# A helical minibinder against the mixed surface of a DUF7344 protein

The site on this DUF7344 domain-containing protein from Natronosalvus sets acidic and basic side chains right beside valines, histidines, a proline and a methionine, mostly on helices. A binder has to cover the nonpolar surface while leaving each nearby charge either a partner or access to water. All structures and binding effects described here come from computation, and none has been measured.

Target sequence: MSKTRPMVRNREVAYRVLANPRQRRLLTTLAERGRDSVDGLVEAVTRRECLPDDDAEDRRRVRRDVHVSLVHVHLPMVADHGLIEYDRDEGDVALLDGSGSAAFEGVLELAVSEA

Starting binder, 94 residues: SKLYKQAEKYTKLLRKIYRAFKRIMRNSDEDDDDDRIEIRYAVQSFRYFYRKALQYLNEIESSSDDSDDVDRLLRKFIRAVNVLQDALDFIESR

Structure prediction before any mutation:
């Protein structure tokens, strides 16, 4: 039987997930909104990555890259860790309730404050 | 039981998906740099979630009779297989 506390395990998962800037931004956005669409999350991440001087073509390129990476990599990975519920067919994303783990909620608060 | 029958169904689907993925990777072309980058995301996702799907399946098969733990693992397995199908569909659409 492991003697490691559940808080340490949840903290390690949070660090791995939060190491990626796009994953941090989507979680920060969900912490503020509770739920969002994939398109809403793509917009939030794209806005953070675009420069003020980017023209429309550059913004579309960044948005397309963000969209593909979120849909295929980041949203599935974050959902696999149990942090969100991701409905790909409807394009709906919701932050999962971290009840029962103060460490999980504390990590999410740190992610929000870092935004 | 119903849980094991569902696991068996998705195991068969997983094998079909993997065979299709291998066929595509064997025959794939390099076309457009933008398409290549997006295909790389989908391939990365596929390789990651294939390992996860096999891991979850092994854990299901190794579980004792804790139906709550098996149900959780089955949901993770099914989700992983669905991610693989989505990645494959994306790659095939290119």
């Amino acid at each position: 039987m492991s003697k490691t506390r559940p808080m340490v395990r949840n903290r390690e998962v949070a660090y791995r997930v939060l190491a990626n800037p796009r994953q941090r931004r989507l979680l920060t956005t969900l912490a503020e909104r509770g739920r969002d669409s994939v398109d809403g999350l793509v917009e939030a991440v794209t806005r953070r990555e675009c420069l003020p001087d980017d023209d429309a073509e550059d913004r579309r390129r960044v948005r397309r890259d963000v969209h593909v990476s979120l849909v295929h990599v980041h949203l599935p990975m974050v959902a696999d860790h149990g942090l969100i519920e991701y409905d790909r067919d409807e394009g709906d994303v919701a932050l999962l309730d971290g009840s029962g783990s103060a460490a999980f909620e504390g990590v999410l608060e740190l992610a929000v404050s870092e935004a | 039981s119903k849980l094991y029958k569902q696991a068996e169904k998705y195991t068969k689907l997983l094998r079909k998906i993997y065979r299709a993925f291998k066929r595509i990777m064997r025959n794939s072309d390099e076309d457009d740099d933008d398409d290549r980058i997006e295909i790389r995301y989908a391939v990365q996702s596929f390789r990651y979630f294939y390992r996860k799907a096999l891991q979850y399946l092994n854990e299901i098969e190794s579980s004792s009779d804790d139906s709550d733990d098996v149900d959780r693992l089955l949901r993770k397995f099914i989700r992983a297989v669905n991610v693989l199908q989505d990645a494959l569909d994306f790659i095939e659409s290119r």

The binder meets the site with its helices 2 and 3. Changes are always to the binder, and each variant is built on and compared with the baseline, the best design up to that point.

## Around target Arg64, Asp65 and Arg88

The first variant is Glu38Ala, in helix 2, where the glutamate forms a salt bridge with target Arg64 and packs against that residue and Val68. Predicted affinity is much lower, and no reliable bound structure emerges. Alanine removes both the charge and most of the side chain, so either loss could be responsible.

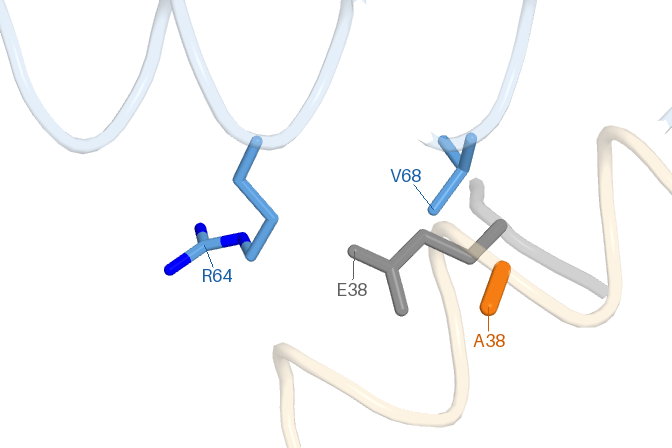
Glu38Ala beside target Arg64 and Val68, with the old side chain in gray, the new one in orange and target residues in blue. Here and below, any dashes link polar atoms that lie close in one sampled model; some don't hold up in repeat predictions, and the text doesn't count them.

Tyr41Arg + Phe90Thr replaces two aromatic residues. Tyr41, in helix 2, hydrogen-bonds to target Asp65 and lies against Asp65, Val68, Ser69 and Val73, while Phe90, in helix 3, rests on target His72. Computed binding goes down sharply, leaving the placement of the binder uncertain. Arginine could in principle pair with the aspartate, but giving up two rings probably costs too much packing.

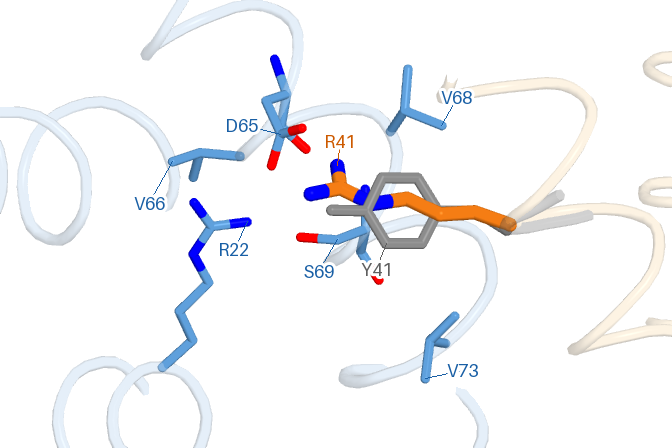
Tyr41Arg, overlaid on the baseline pose, near target Arg22, Asp65, Val68, Ser69 and Val73.

Tyr41Arg + Arg94Asp makes the same replacement opposite target Asp65 and reverses the charge of the binder's terminal residue, which sits near the like-charged target Arg64. The pair is predicted to be deleterious, again without a dependable pose. Any relief of repulsion at the terminus appears insufficient to offset the arginine at 41.

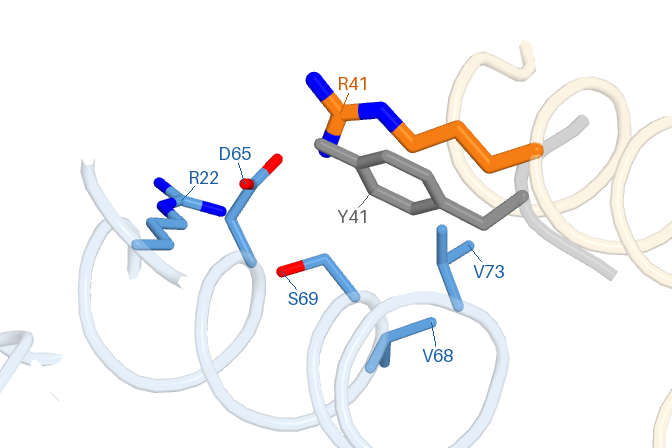
Tyr41Arg in the baseline pose, with target Arg22, Asp65, Val68, Ser69 and Val73.

Tyr56Phe + Asp86Glu makes two conservative changes. Tyr56, in helix 2, packs against and hydrogen-bonds to target Asp80, and Asp86, in helix 3, packs against target Arg88 and forms a salt bridge with it. The variant is predicted to diminish binding greatly, and the complex cannot be modelled with confidence. Phenylalanine lacks the hydrogen-bonding hydroxyl, and glutamate moves the carboxylate outward by one carbon. Either could disturb a polar contact.

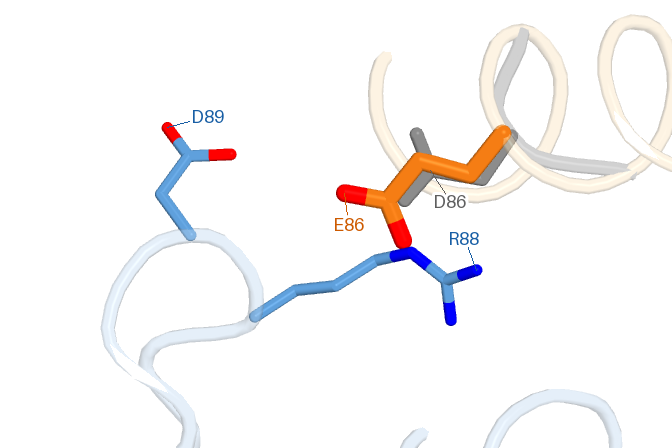
Asp86Glu, overlaid on the baseline pose, near target Arg88 and Asp89.

In Asp35Ser + Tyr41Arg + Phe90Tyr, the helix 2 aspartate has no lasting target contact, while the two rings cover the target's Asp65 region and His72, respectively. Predicted affinity is far lower, with no trustworthy pose. Keeping a ring at 90 does not rescue the design. Tyr41Arg is common to three unfavorable variants and is the natural suspect, although it never appears alone.

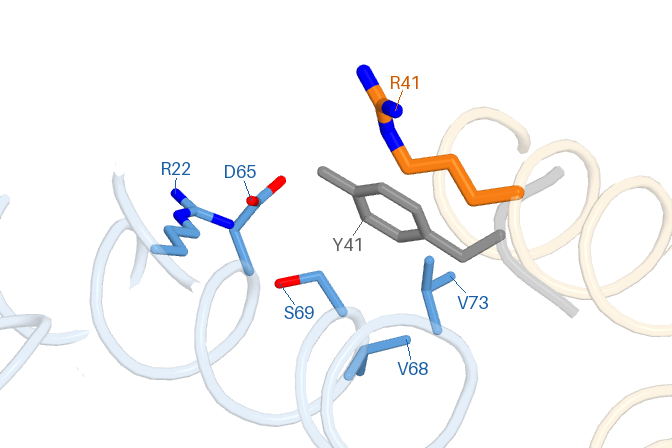
Tyr41Arg placed in the baseline pose among target Arg22, Asp65, Val68, Ser69 and Val73.

Tyr41His puts a smaller ring in place of the tyrosine that reaches from target Asp65 to Val73. Computed binding goes up, and this becomes the baseline. Histidine keeps the hydrogen bond to Asp65 and the packing on Val68 and Ser69, but no longer reaches Val73. The position seems to suit a compact polar ring better than either the larger tyrosine or a long, flexible cation.

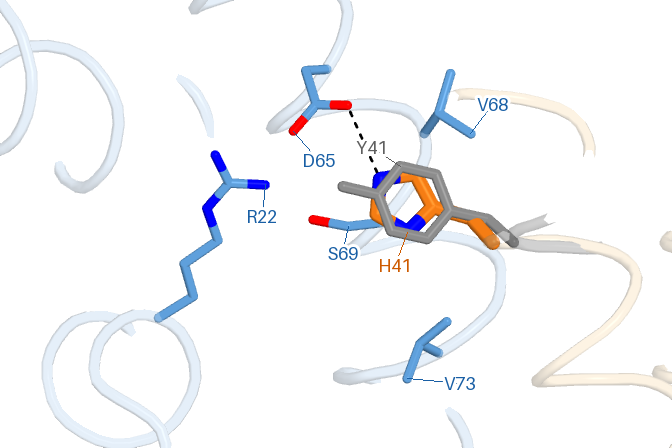
Tyr41His with target Arg22, Asp65, Val68, Ser69 and Val73.

## The periphery and the target's Asp80 edge

Asp69Glu + Arg72Phe alters two helix 3 residues that make no persistent contact with the target. The combination is predicted to be beneficial, and both changes are carried forward. Neither new residue engages the target, though binder Lys76 recovers a hydrogen bond to the backbone of target Asp80 that the starting design also makes. An indirect effect on helix 3 is possible, but the contacts offer no firm explanation.

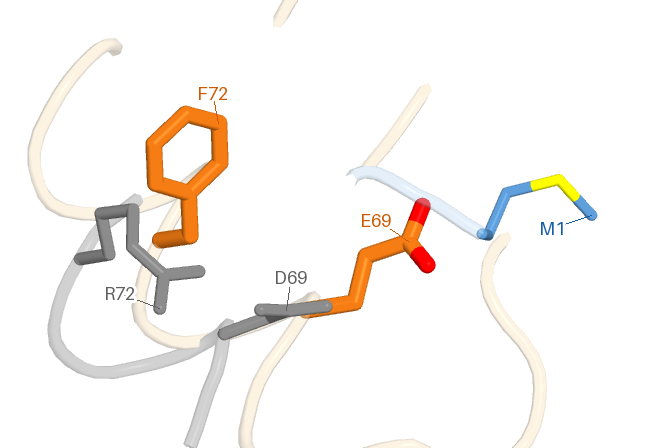
Arg72Phe and Asp69Glu, with target Met1.

Phe49Arg + Lys52Gln + Arg94Ile comes next. In helix 2, Phe49 packs against target Pro76, Met77 and Asp80, and Lys52 only grazes Asp80. Binder Arg94 lies close to target Arg64. Predicted affinity drops steeply, and no convincing complex is found. The likeliest cause is a charged group replacing the ring over proline and methionine, though the other changes may contribute.

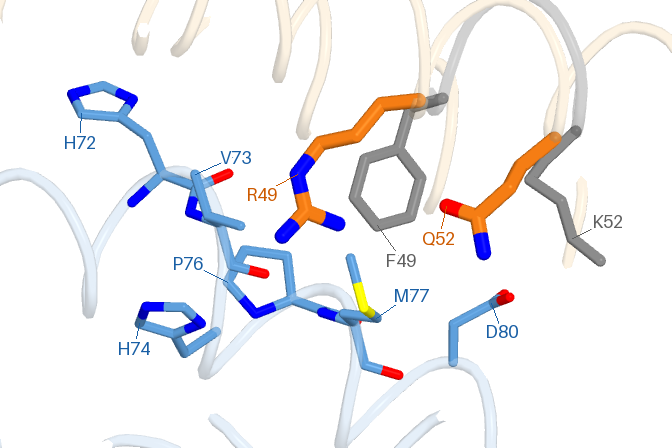
Phe49Arg and Lys52Gln, overlaid on the baseline pose, near target His72, Val73, Pro76, Met77 and Asp80.

Asp29Glu + Asp68Glu lengthens two acidic side chains, one in a loop and one in helix 3, neither in steady contact with the target. This is predicted to be strongly deleterious. The glutamates also stay clear of the target. Elsewhere, binder Lys76 gains a salt bridge with target Asp80, and binder Phe49 loses its packing on target Met77. That loss may matter, but these shifts do not readily account for so large an effect.

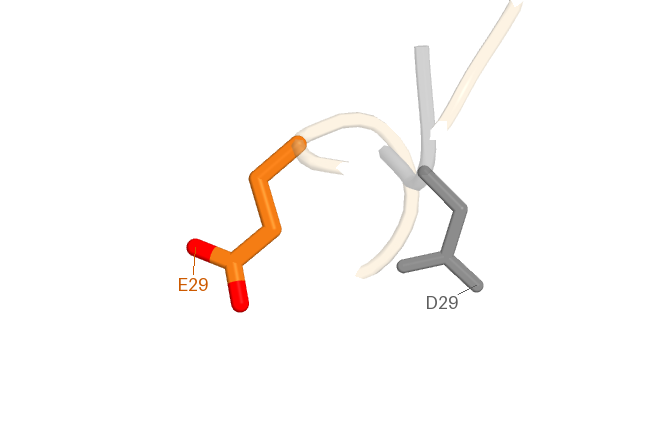
Asp29Glu, with the old binder laid onto the new pose and no target residue close enough to draw.

## The contact face of binder helix 2

Ile37Arg + Glu38Leu + Ser45Gly changes three positions along helix 2. Ile37 brushes target Asp65, Glu38 packs on and pairs with target Arg64, and Ser45 sits against target His72 and hydrogen-bonds to its backbone. Together they are predicted to boost binding, and all three enter the baseline.

Leu38 packs against target Arg64, Asp65 and Val68. Arg37 still only brushes Asp65, Gly45 lightly touches target His72 and Val73, and binder Lys76 gains a salt bridge with target Asp80. Set beside Glu38Ala, this suggests that position 38 needs enough side chain to pack more than it needs a negative charge. Glycine might also let the helices sit closer, but no single change can be credited.

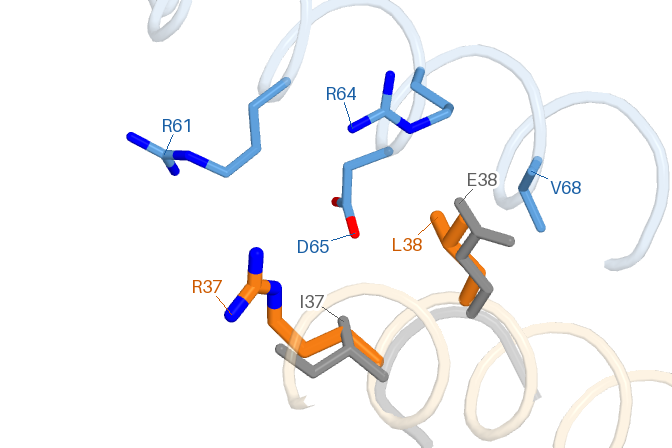
Glu38Leu and Ile37Arg with target Arg61, Arg64, Asp65 and Val68.

Leu38Lys + Phe49Trp + Asn82Leu alters the leucine lying on target Arg64, Asp65 and Val68, the ring on target Pro76, Met77 and Asp80, and a helix 3 asparagine at the fringe of target Arg88. Computed binding falls a long way, and the pose becomes unreliable. Lysine would bring a positive charge next to Arg64, and tryptophan may be too large for the space that phenylalanine fills.

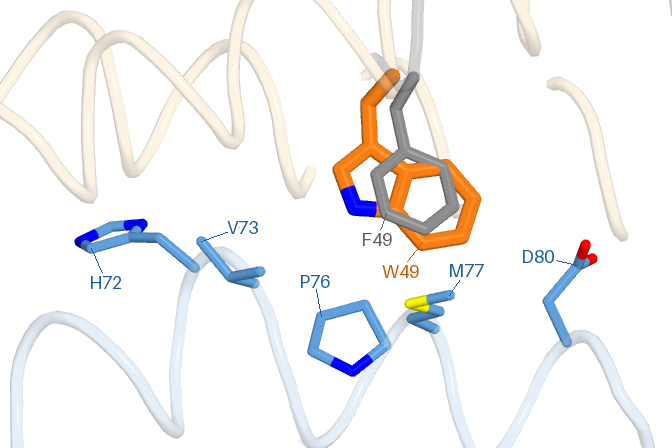
Phe49Trp near target His72, Val73, Pro76, Met77 and Asp80.

## Target Arg88, Val73 and the Pro76–Asp80 patch

Phe72Leu + Arg79Phe changes two helix 3 residues with no stable target contacts. The result is predicted to be neutral, so the baseline stays. Leu72 remains out of contact, whereas Phe79 packs against target Pro76, Ala79, Tyr86 and Arg88. Binder Lys76 loses its salt bridge with target Asp80. The added packing may be offset by other effects, or may simply be worth little.

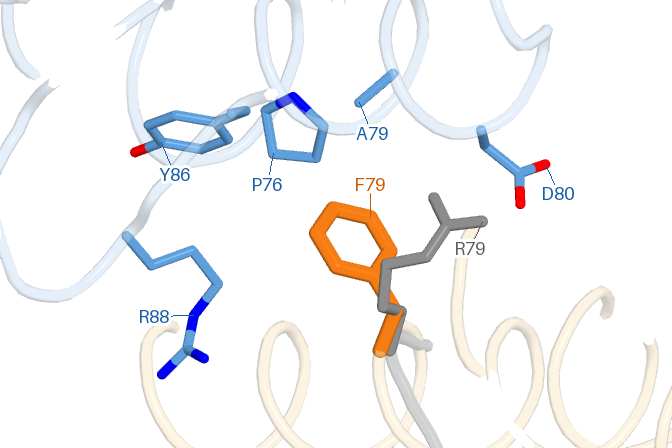
Arg79Phe with target Pro76, Ala79, Asp80, Tyr86 and Arg88.

In Arg37Gly + Glu69Asn + Asp86Met, the arginine grazes target Asp65, the glutamate has no steady partner, and the aspartate pairs with target Arg88. Predicted affinity is essentially unchanged, and the variant is not kept. Gly37 and Asn69 engage the target no more than their predecessors, while Met86 packs against target Val71, His72 and Arg88. Nonpolar contact apparently can stand in for this salt bridge, and the arginine at 37 looks dispensable.

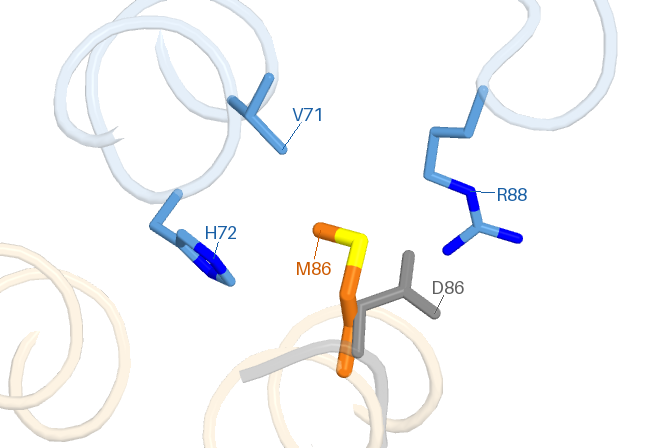
Asp86Met with target Val71, His72 and Arg88.

Gln44Tyr + Glu69Leu + Asn82Asp replaces a helix 2 glutamine resting on target Val73, the noncontacting glutamate, and the asparagine that skims target Arg88. Computed binding holds about level, and the baseline is retained. Tyr44 still packs on Val73, and Leu69 stays out of contact. Asp82 adds packing, a salt bridge and a backbone hydrogen bond with Arg88. Such contacts may bring little net gain when the charged groups are already well solvated.

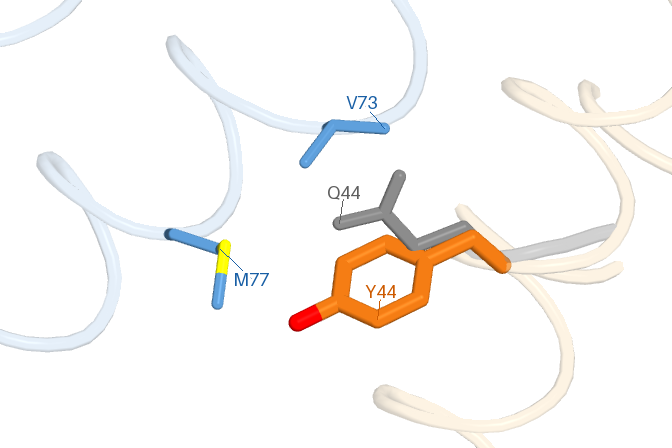
Gln44Tyr with target Val73 and Met77.

Phe49Leu + Asn82Phe + Asp86Glu revisits the ring over target Pro76, Met77 and Asp80, along with the light contact and the salt bridge at target Arg88. The variant is predicted to diminish binding severely, and it yields no credible bound arrangement. Leucine is nonpolar but may not reproduce the ring's broad, flat contact. Asp86Glu also appears in an earlier unfavorable variant, so the cause remains ambiguous.

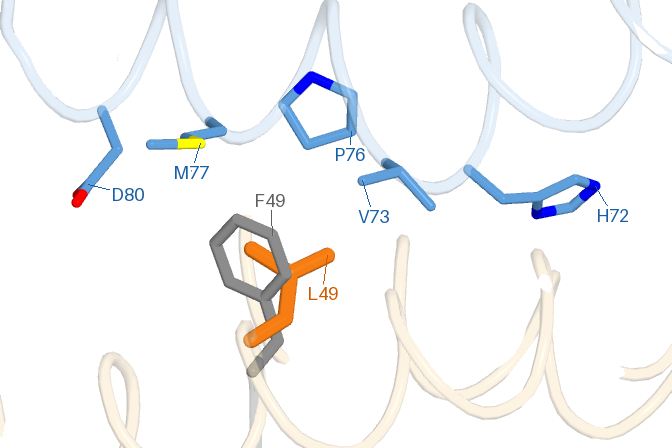
Phe49Leu near target His72, Val73, Pro76, Met77 and Asp80.

Ala42Tyr + Gln44Ala + Val83Trp changes two helix 2 residues, packed on target His72 and Val73 respectively, and a helix 3 valine packed on target Pro76. Predicted affinity is much lower. Trp83 keeps the proline contact, but Tyr42 and Ala44 lose steady contact with the target. Binder Leu38 comes off target Arg64 and Asp65, and binder Tyr56 stops packing on target Asp80, although binder Tyr48 gains hydrogen bonds to target Asp80 and His81. The pattern suggests that large rings at snug positions push the binder out of its seat.

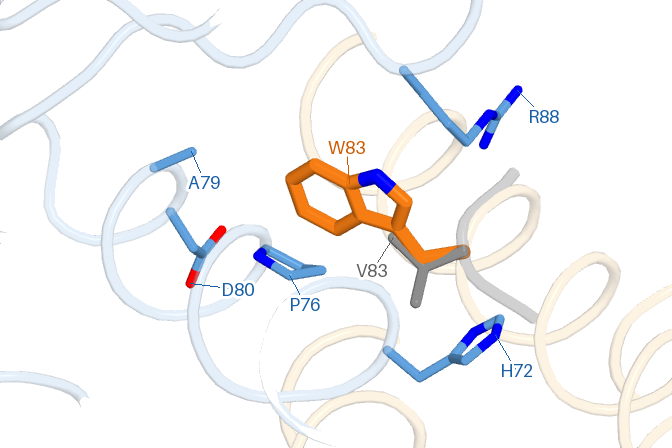
Val83Trp with target His72, Pro76, Ala79, Asp80 and Arg88.

Gln44Phe + Lys76Pro + Asn82Phe changes the residues facing target Val73, Asp80 and Arg88. The helix 3 lysine both pairs with the Asp80 side chain and hydrogen-bonds to its backbone. This set is predicted to be neutral and is not adopted. Phe44 packs on Val73, Phe82 packs on Arg88, and the new proline makes only slight contact with Asp80. The lysine's polar contacts thus seem expendable in this combination. Tolerance of Phe82 also points to Phe49Leu or Asp86Glu as the cause of the earlier decline.

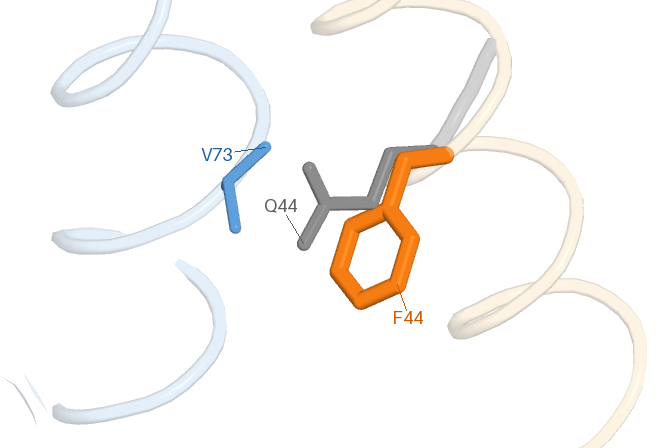
Gln44Phe with target Val73.

Lys76Arg swaps the basic group that engages the side chain and backbone of target Asp80. Computed binding stays about the same, and the baseline keeps its lysine. Arginine makes both the salt bridge and the backbone hydrogen bond, so the two cations appear interchangeable here.

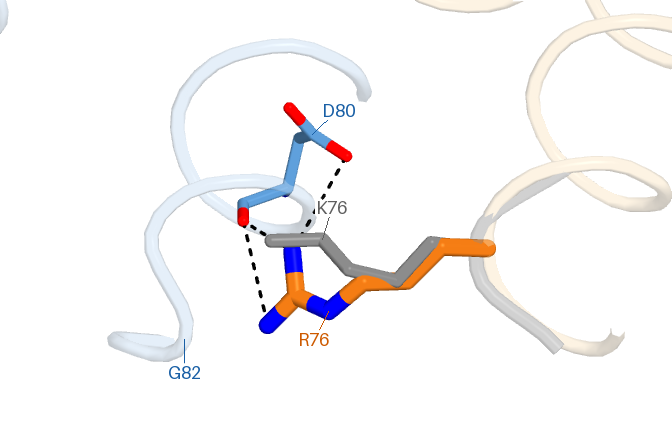
Lys76Arg with target Asp80 and Gly82.

## The interface as a whole

The best design carries Ile37Arg + Glu38Leu + Tyr41His + Ser45Gly + Asp69Glu + Arg72Phe. Its predicted affinity is much higher than that of the starting binder, and its interface is modelled with confidence.

Final binder: SKLYKQAEKYTKLLRKIYRAFKRIMRNSDEDDDDDRRLIRHAVQGFRYFYRKALQYLNEIESSSDDSDEVDFLLRKFIRAVNVLQDALDFIESR

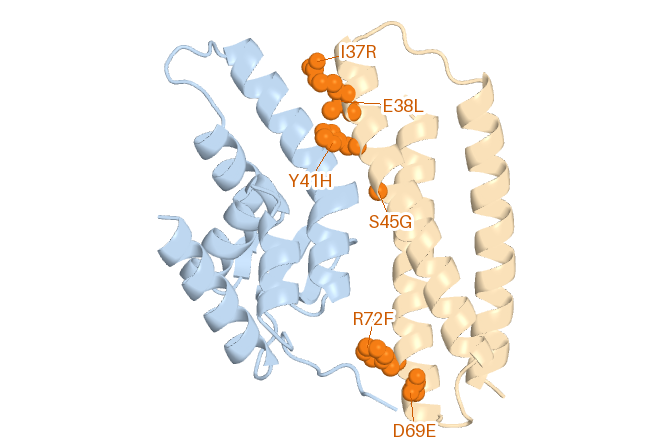
The final complex, with the target in pale blue, the binder in pale orange and side chains that differ from the start as orange spheres.

The predictions favor a binder whose helix 2 fits closely along the target from Arg64 to Asp80. Position 38 suits a side chain long enough to pack on Arg64, Asp65 and Val68, such as leucine, while binder Asp34 supplies a salt bridge to Arg64 in the final model. Position 41 prefers histidine, hydrogen-bonded to target Asp65, which is the only gain traced to a single change. Small residues at 42 and 45 face target His72, and glutamine or an aromatic ring at 44 covers target Val73.

Further along, the models favor keeping binder Phe49 over target Pro76 and Met77, with Tyr48 on Met77 and Tyr56 hydrogen-bonded to target Asp80. From helix 3, Val83 rests on target Pro76 and Phe90 on target Val68 and His72. The evidence here is less direct, since Tyr48 is never changed and the others change only in combinations. The rim is more permissive: position 76 takes lysine or arginine, and 86 takes aspartate or methionine, but extra contacts around target Arg88 bring no predicted gain.

Alanine at 38 is disfavored on its own. Combined changes argue against lysine at 38, arginine at 41, glutamate at 86, large rings at 42 and 83, and arginine, tryptophan or leucine at 49. Changes away from the interface also deserve checking, because they can move computed binding in either direction.